# Side-chain variation in a minibinder against a peptidoglycan binding-like domain

The target is a peptidoglycan binding-like domain-containing protein from Streptomycetaceae, possibly represented here by a single domain. Its site spans helices and adjoining loops, where an arginine lies beside a stretch of aromatic and aliphatic side chains.

Target sequence: MALTRLTKTLLGTLTAAALGIGTLAGATAATAAPAQQASTQTVTIQAVNNLGLNTAEAKSAQCYVRDAAPVGKYNPGPIDGRLGTNSWKAWQLFLNDRGHNAGTVDGVVGPNTIRGLQRFLVSIGYDTGGIDGVAGTKTRAAWKAFANLGGGWC

Starting minibinder, 70 residues: NEEDEEIKKLKKGLVKLIEKSYKKIMKKIEEFENSGDEELPKLIKELQILLLQFSDFIKVYKMRDRKLNQ

In silico complex, binder last:
């Protein structure tokens, strides 16, 4: 109860004050940032957090979640190999529906989302090196192997 | 070989998942019968989680089996 209220207050404060990466405060920086330098919008859209997947592998991950049961519930956005906000919202919702506790469905790849992904990967037989919320070498290798399974999910 | 061991692990995992799913479902049904109306939404949610996890496991298992048969 108190923790949930604190997280809501903290998110509200961060929206107003925080700079940088992956938060709503970055929206202010994105609007003010020089458009020429891989703007925050471009980095957010282009640099999207693939967790080490290449374009084909990221498309595979998008196809998997798009086609997951119940069909039609998970919309990762375009199958473009760029796991941006819409793709991660779809993955978070998917993980939460399976009881993997990926945290808030906000498209932000934080420790809770990584733990949810790790639980999923472990549940289907991959070694992530633990459920620690850190996308380390073993987690990224498992993610990559999953995306490449059978030549991909597309 | 490693591929045969992987199939054995998947079969064991599937059996354990089915057994755990069955036990959870039966326990929720028993709780519903004992407590009445408040447990049905919980049972439905638990069944949905188990069915969705099962669907993921089967999709991955089928994909691995196709690769082994190629």
């Amino acid at each position: 109860m108190a923790l949930t209220r604190l997280t809501k207050t903290l998110l509200g404060t961060l929206t107003a004050a925080a700079l940088g990466i992956g938060t709503l405060a970055g929206a202010t920086a994105a609007t003010a940032a020089p458009a020429q330098q891989a703007s925050t919008q471009t980095v957010t859209i282009q640099a999207v957090n693939n967790l080490g997947l290449n374009t084909a592998e990221a498309k595979s991950a998008q196809c998997y979640v798009r086609d997951a049961a119940p069909v039609g519930k998970y919309n990762p956005g375009p199958i473009d190999g760029r796991l941006g906000t819409n793709s991660w919202k779809a993955w978070q919702l998917f993980l939460n529906d399976r009881g993997h506790n990926a945290g808030t469905v906000d498209g932000v790849v934080g420790p809770n989302t990584i733990r949810g992904l790790q639980r999923f990967l472990v549940s289907i037989g991959y070694d992530t090196g633990g459920i620690d919320g850190v996308a380390g070498t073993k987690t990224r290798a498992a993610w990559k192997a999953f995306a490449n399974l059978g030549g991909g999910w597309c | 070989n490693e591929e045969d061991e992987e199939i054995k692990k998947l079969k064991k995992g599937l059996v354990k998942l089915i057994e755990k799913s069955y036990k959870k479902i039966m326990k929720k049904i028993e709780e519903f019968e004992n407590s009445g109306d408040e447990e049905l939404p919980k049972l439905i949610k638990e069944l949905q989680i188990l069915l969705l996890q099962f669907s993921d496991f089967i999709k991955v298992y089928k994909m691995r089996d196709r690769k082994l048969n190629q």

The binder initially engages through its second helix. Its Ile49, Leu52, Gln53 and Asp56 gather around target Arg98, while its Val60, Met63 and Arg64 cover the surface formed by target Ile124, Leu149 and Trp153.

All structures and binding effects described here are computed, not measured. Each candidate carries binder mutations and is compared with the baseline, the best design up to that point.

## p.Phe32Ile and p.Phe57Leu

Binder Phe32, in the first helix, has no stable target contact, and Phe57, in the second, only grazes target Ser123 and Ile124. With isoleucine and leucine in their places, predicted affinity rises sharply, and this candidate becomes the baseline.

The binder shifts, bringing its Leu57, Leu14 and Leu17 against target Ile124, although its Arg64 loses a hydrogen bond to that residue's backbone. The smaller leucine may let both helices close around Ile124, but neither mutation is tested alone.

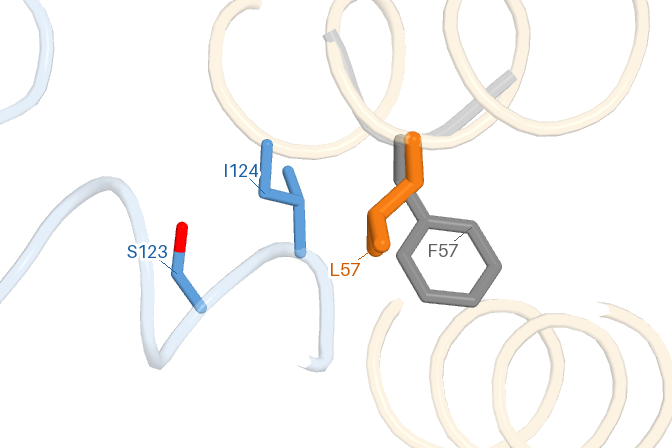
The p.Phe57Leu site, with the old side chain gray, the new one orange, and target Ser123 and Ile124 blue. The close-ups each come from a single predicted structure, whose polar contacts are dashed; only those that persist from model to model count as bonds in the text.

## p.Leu10Tyr and p.Leu17Asp

Binder Leu10 rests on target Gly125 and Tyr126, and binder Leu17 on target Ile124. Replacing both leaves predicted affinity about level, so the baseline stands.

The tyrosine adds a hydrogen bond to the backbone of target Ile124 and reaches Leu149, whereas the aspartate gives up the Ile124 packing. A gain and a loss may cancel.

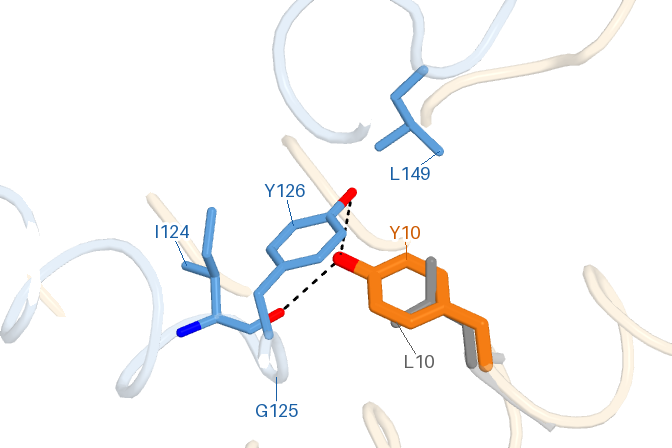
Overlay of p.Leu10Tyr in the new pose, beside target Ile124, Gly125, Tyr126 and Leu149.

## p.Lys45Ile and p.Leu52Tyr

Binder Lys45 makes no persistent contact, while Leu52 lies against target Ala69 and Arg98. Predicted affinity falls with this pair, which is set aside.

Binder Tyr52 also reaches target Pro70, but the pose moves and binder Asp56 leaves target Phe94 and Phe120. The ring may be too bulky to preserve the neighbouring fit.

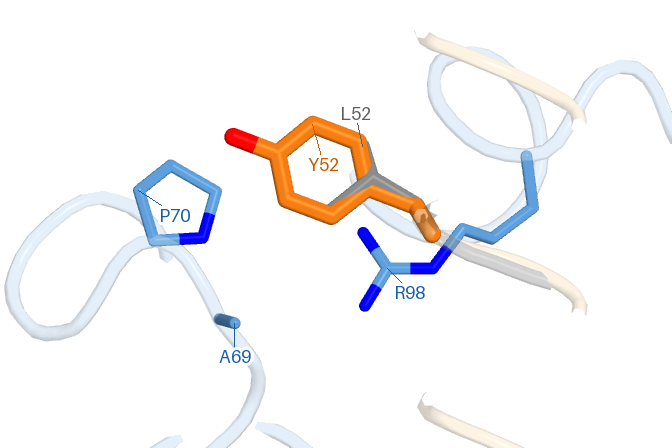
Target Ala69, Pro70 and Arg98 around p.Leu52Tyr, overlaid in the new pose.

## p.Asp56Trp and p.Lys59Val

Binder Asp56 forms a salt bridge with target Arg98 and touches Phe94 and Phe120; binder Lys59 hydrogen-bonds to the backbone of target Asp67. When both are replaced, predicted affinity falls steeply, and the baseline is kept.

The candidate cannot be placed reliably, so its contacts are unknown. Neither new side chain could reproduce the charged interactions, and tryptophan probably crowds the site.

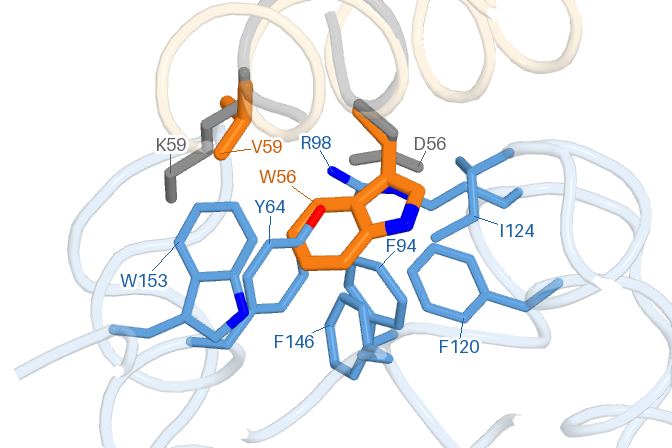
p.Asp56Trp and p.Lys59Val superimposed on the baseline pose, near target Tyr64, Phe94, Arg98 and Phe120.

## p.Leu52Glu and p.Arg64Trp

These mutations replace binder Leu52, which meets target Ala69 and Arg98, and binder Arg64, which meets target Leu149. A large fall in predicted affinity follows, and neither is retained.

The glutamate forms a salt bridge with Arg98 and the tryptophan stays on Leu149, yet the binder moves and its Leu14 and Leu17 lose target Ile124. A new charge pair apparently cannot repay the lost hydrophobic packing.

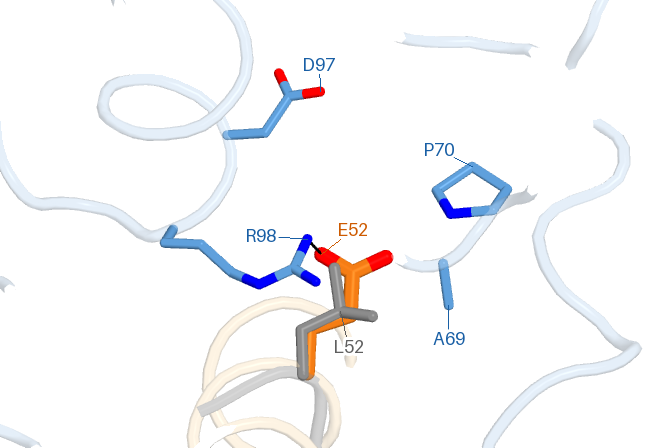
Overlay of p.Leu52Glu in the new pose, with target Ala69, Asp97 and Arg98.

## p.Ser55Phe and p.Arg66Ser

Binder Ser55 only brushes target Ala69 and Arg98, as binder Arg66 does target Gly150 and Gly152. Predicted affinity is essentially unchanged by these mutations, and the baseline remains.

Neither new residue holds a target contact, which suggests that both positions are peripheral, although the pose does adjust.

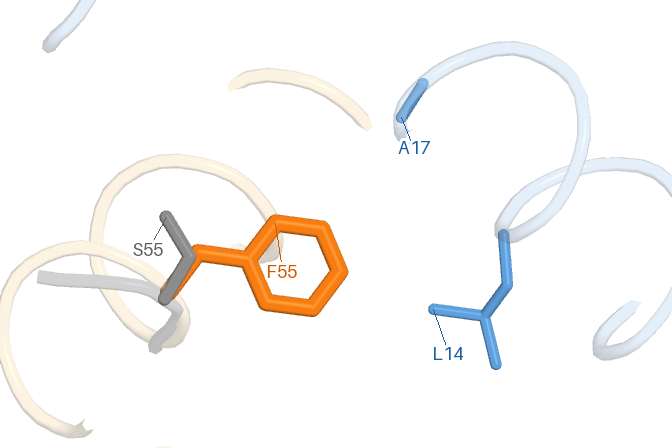
p.Ser55Phe overlaid in the new pose, with target Leu14 and Ala17.

## p.Gln48Arg and p.Ile49Val

Binder Gln48 has no regular partner, and Ile49 leans on target Arg98. With arginine and valine substituted, predicted affinity holds steady, and the pair is not adopted.

Binder Arg48 likewise finds no partner, while Val49 keeps the existing contact. A smaller aliphatic group seems sufficient there.

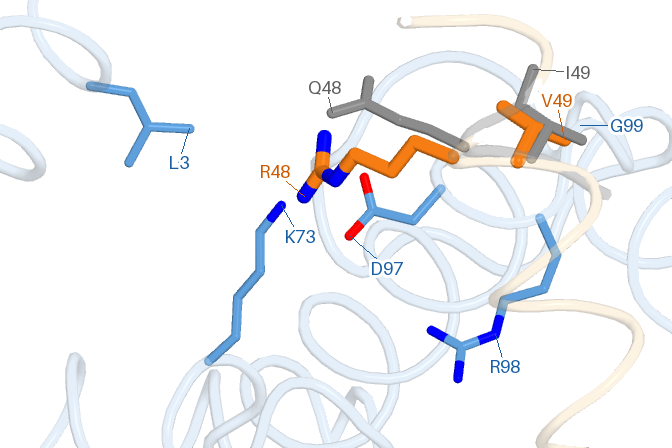
p.Ile49Val and p.Gln48Arg near target Asp97, Arg98 and Gly99.

## p.Lys59Gln and p.Met63Ser

Binder Lys59 bonds to the backbone of target Asp67, and binder Met63 covers target Leu149, Gly150 and Trp153. Predicted affinity falls markedly on mutating them, leaving the baseline in place.

No dependable bound arrangement emerges. Serine is probably too short and polar to cover this hydrophobic patch, though losing the lysine may also contribute.

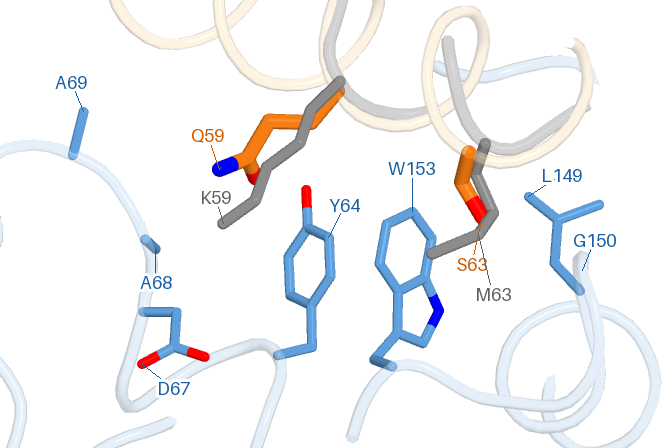
p.Met63Ser and p.Lys59Gln placed on the baseline pose, with target Asp67, Leu149 and Trp153.

## p.Met63Ile and p.Arg64Met

Binder Met63 sits on target Leu149, Gly150 and Trp153, sharing Leu149 with binder Arg64. Here predicted affinity rises, and both mutations enter the baseline.

The new residues keep the same partners, and a shift in pose brings binder Lys59 against target Trp153. Branched isoleucine and uncharged methionine plausibly suit this nonpolar surface better, but their contributions cannot be separated.

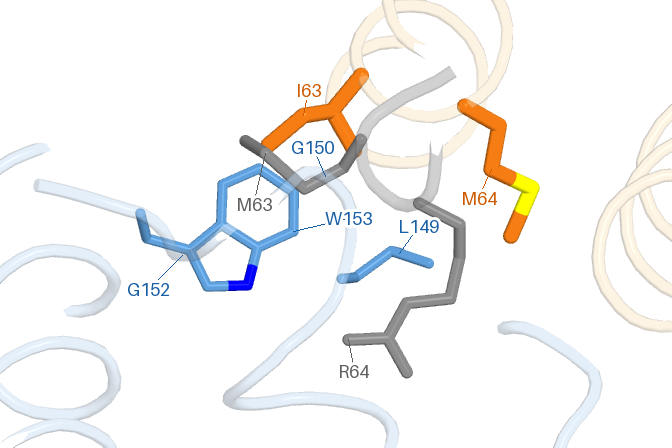
p.Met63Ile and p.Arg64Met beside target Leu149, Gly150 and Trp153.

## p.Leu10Phe and p.Ile49Leu

Binder Leu10 contacts target Gly125 and Tyr126, and binder Ile49 contacts target Arg98. The replacements make little difference to predicted affinity and are not carried forward.

Both keep their partners, while some packing is gained and lost elsewhere. These positions appear to accept several hydrophobic shapes.

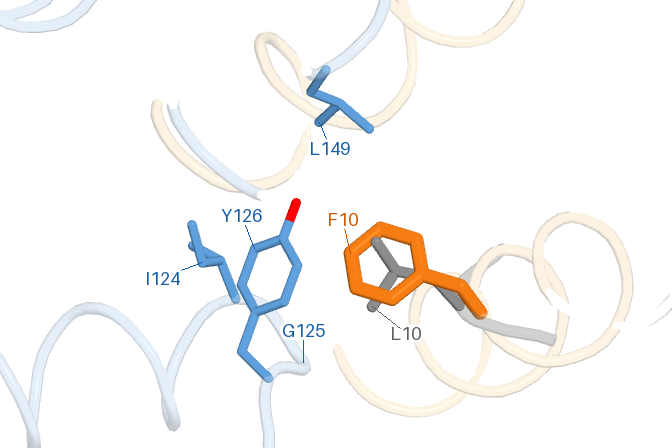
Overlay of p.Leu10Phe in the new pose, near target Gly125 and Tyr126.

## p.Glu33Asp and p.Leu52Ile

In the current baseline, binder Glu33 touches target Arg5, and binder Leu52 touches target Ala69, Asp97 and Arg98. Predicted affinity falls with these conservative mutations, so both are dropped.

The aspartate meets target Thr4 instead, the isoleucine loses Asp97, and binder Asp56 parts from target Phe94 and Phe120. That last change also accompanies p.Leu52Tyr, suggesting that leucine's shape helps seat the helix.

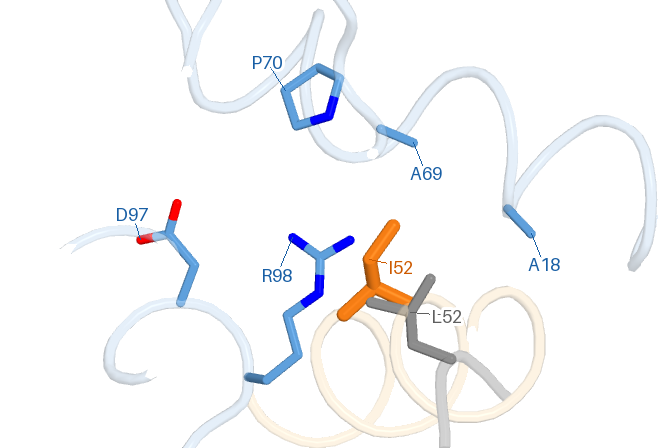
p.Leu52Ile among target Ala69, Pro70, Asp97 and Arg98.

## p.Ile44Leu and p.Val60Lys

Binder Ile44 touches target Gly12, while binder Val60 nestles against target Ile124 and Trp153. Predicted affinity falls far below that of the baseline, which is retained.

The modelled complex is too uncertain to supply contacts. Burying a lysine charge among hydrophobic residues is the likelier cause, although it is not isolated.

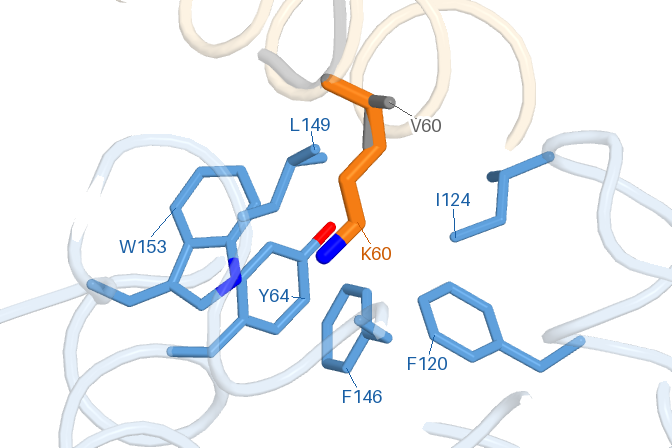
p.Val60Lys superimposed on the baseline pose, amid target Phe120, Ile124 and Trp153.

## p.Ile49Tyr and p.Leu52Asp

Binder Ile49 and Leu52 both lie against target Arg98, and the leucine also reaches target Ala69 and Asp97. This candidate shows a steep fall in predicted affinity and is discarded.

Its position on the target is unresolved. As with p.Leu52Glu, an acid seems a poor substitute for leucine despite the nearby arginine, and tyrosine may add crowding.

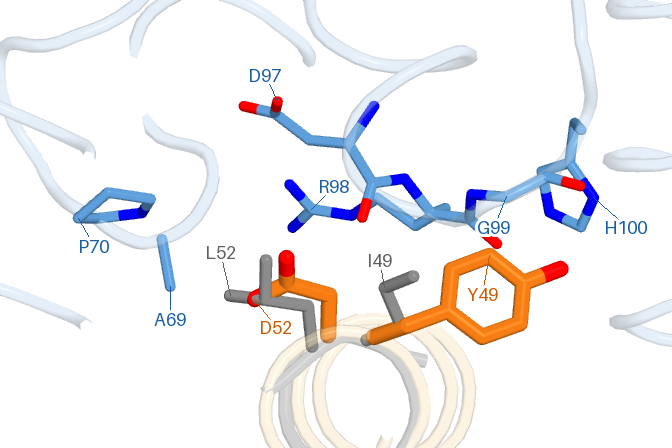
p.Ile49Tyr and p.Leu52Asp placed on the baseline pose, near target Ala69, Asp97 and Arg98.

## p.Asp56Gln and p.Lys59Leu

Binder Asp56 pairs with target Arg98 beside Phe94 and Phe120, and binder Lys59 now rests on target Trp153. With both charges removed, predicted affinity falls heavily; the baseline is unchanged.

No trustworthy pose results. Glutamine is much smaller than the tryptophan tried earlier, so lost charge explains both outcomes more readily than bulk. Both candidates also replace Lys59, however, so the aspartate's role remains an inference.

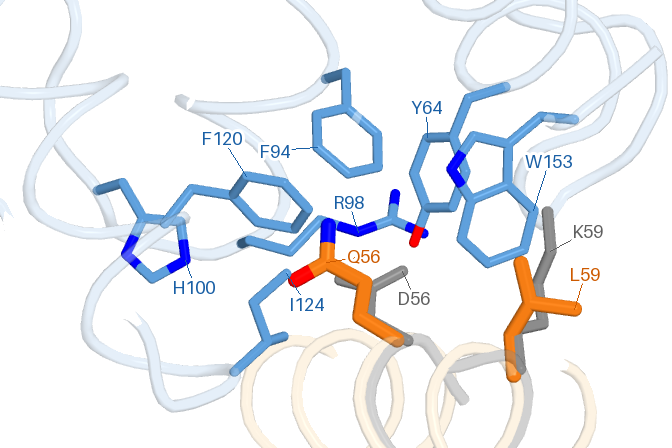
p.Asp56Gln and p.Lys59Leu superimposed on the baseline pose, with target Phe94, Arg98 and Trp153.

## p.Leu17Pro and p.Val60Leu

Binder Leu17 and Val60 share target Ile124, and the valine also meets target Trp153. Predicted affinity falls sharply, and neither mutation is kept.

Binder Leu60 retains both partners, but Pro17 merely skims target Ser123, and in the shifted pose binder Asp56 loses its packing against target Phe94, Arg98 and Phe120. Proline may distort the first helix, and the larger leucine may displace the second.

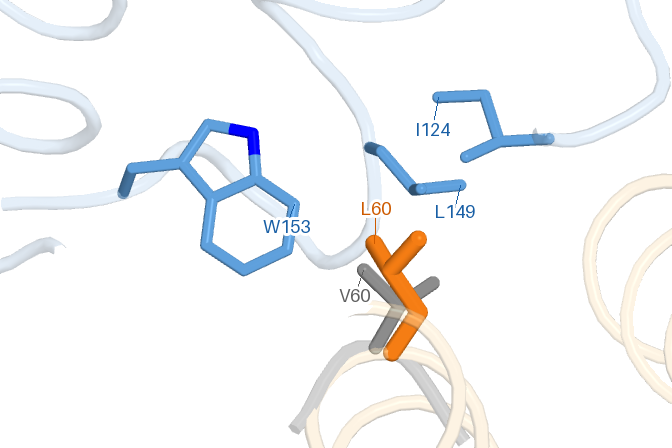
Overlay of p.Val60Leu in the new pose, with target Ile124, Leu149 and Trp153.

## p.Gly13Lys and p.Met64Ala

Binder Gly13 has no lasting contact, and Met64 lies on target Leu149. Predicted affinity rises with lysine and alanine at these positions, making this candidate the baseline.

Binder Lys13 meets target Gly125 and hydrogen-bonds to its backbone. Binder Ala64 still touches Leu149, now joined by binder Ile7. The gain may reflect these added contacts, a steadier helix without glycine, or both.

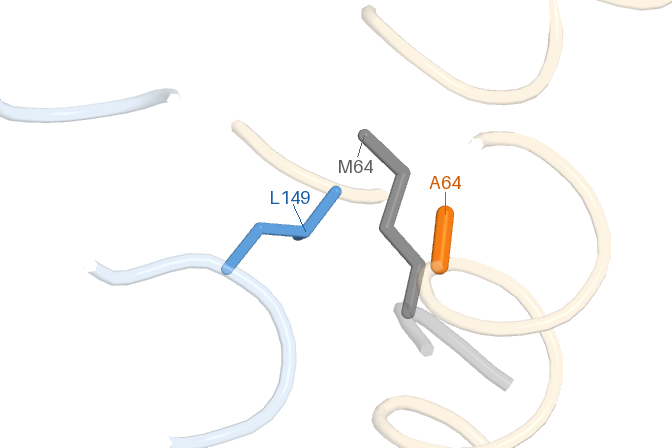
p.Met64Ala beside target Leu149.

## The resulting design and the preferences of the site

The best design combines p.Gly13Lys, p.Phe32Ile, p.Phe57Leu, p.Met63Ile and p.Arg64Ala, and its predicted affinity is far above that of the start.

Final sequence: NEEDEEIKKLKKKLVKLIEKSYKKIMKKIEEIENSGDEELPKLIKELQILLLQFSDLIKVYKIADRKLNQ

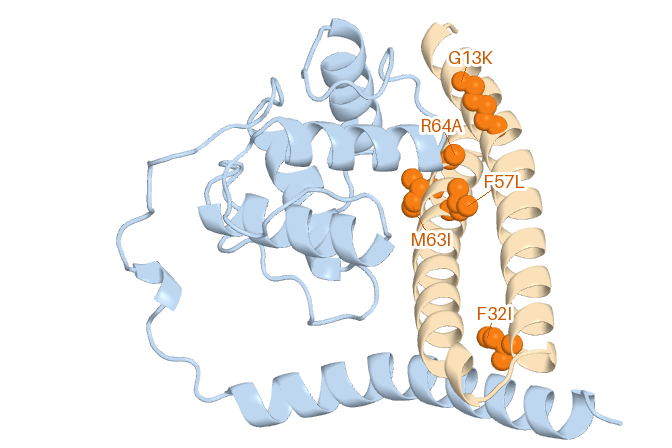
The final complex, with the target pale blue, the binder pale orange, and side chains differing from the start as orange spheres.

Because the mutations come in pairs, preferences at single positions are inferred. Around target Arg98, the predictions favor binder Asp56 for the salt bridge, Gln53 for a backbone hydrogen bond, leucine at 52, and an aliphatic residue at 49.

On the hydrophobic surface of target Ile124, Leu149 and Trp153, they favor binder Leu57, Val60 and Ile63, with Lys59 alongside and as little as alanine at 64. The binder's first helix adds nonpolar contacts from positions 7, 10, 14 and 17, and a hydrogen bond from Lys13.

The predictions disfavor acidic, aromatic or beta-branched residues at binder position 52, removal of the charges at 56 and 59, lysine at 60, serine at 63, and proline within the first helix. Overall, they favor a binder that keeps its aspartate paired with target Arg98 and covers the surrounding surface with closely fitting aliphatic side chains.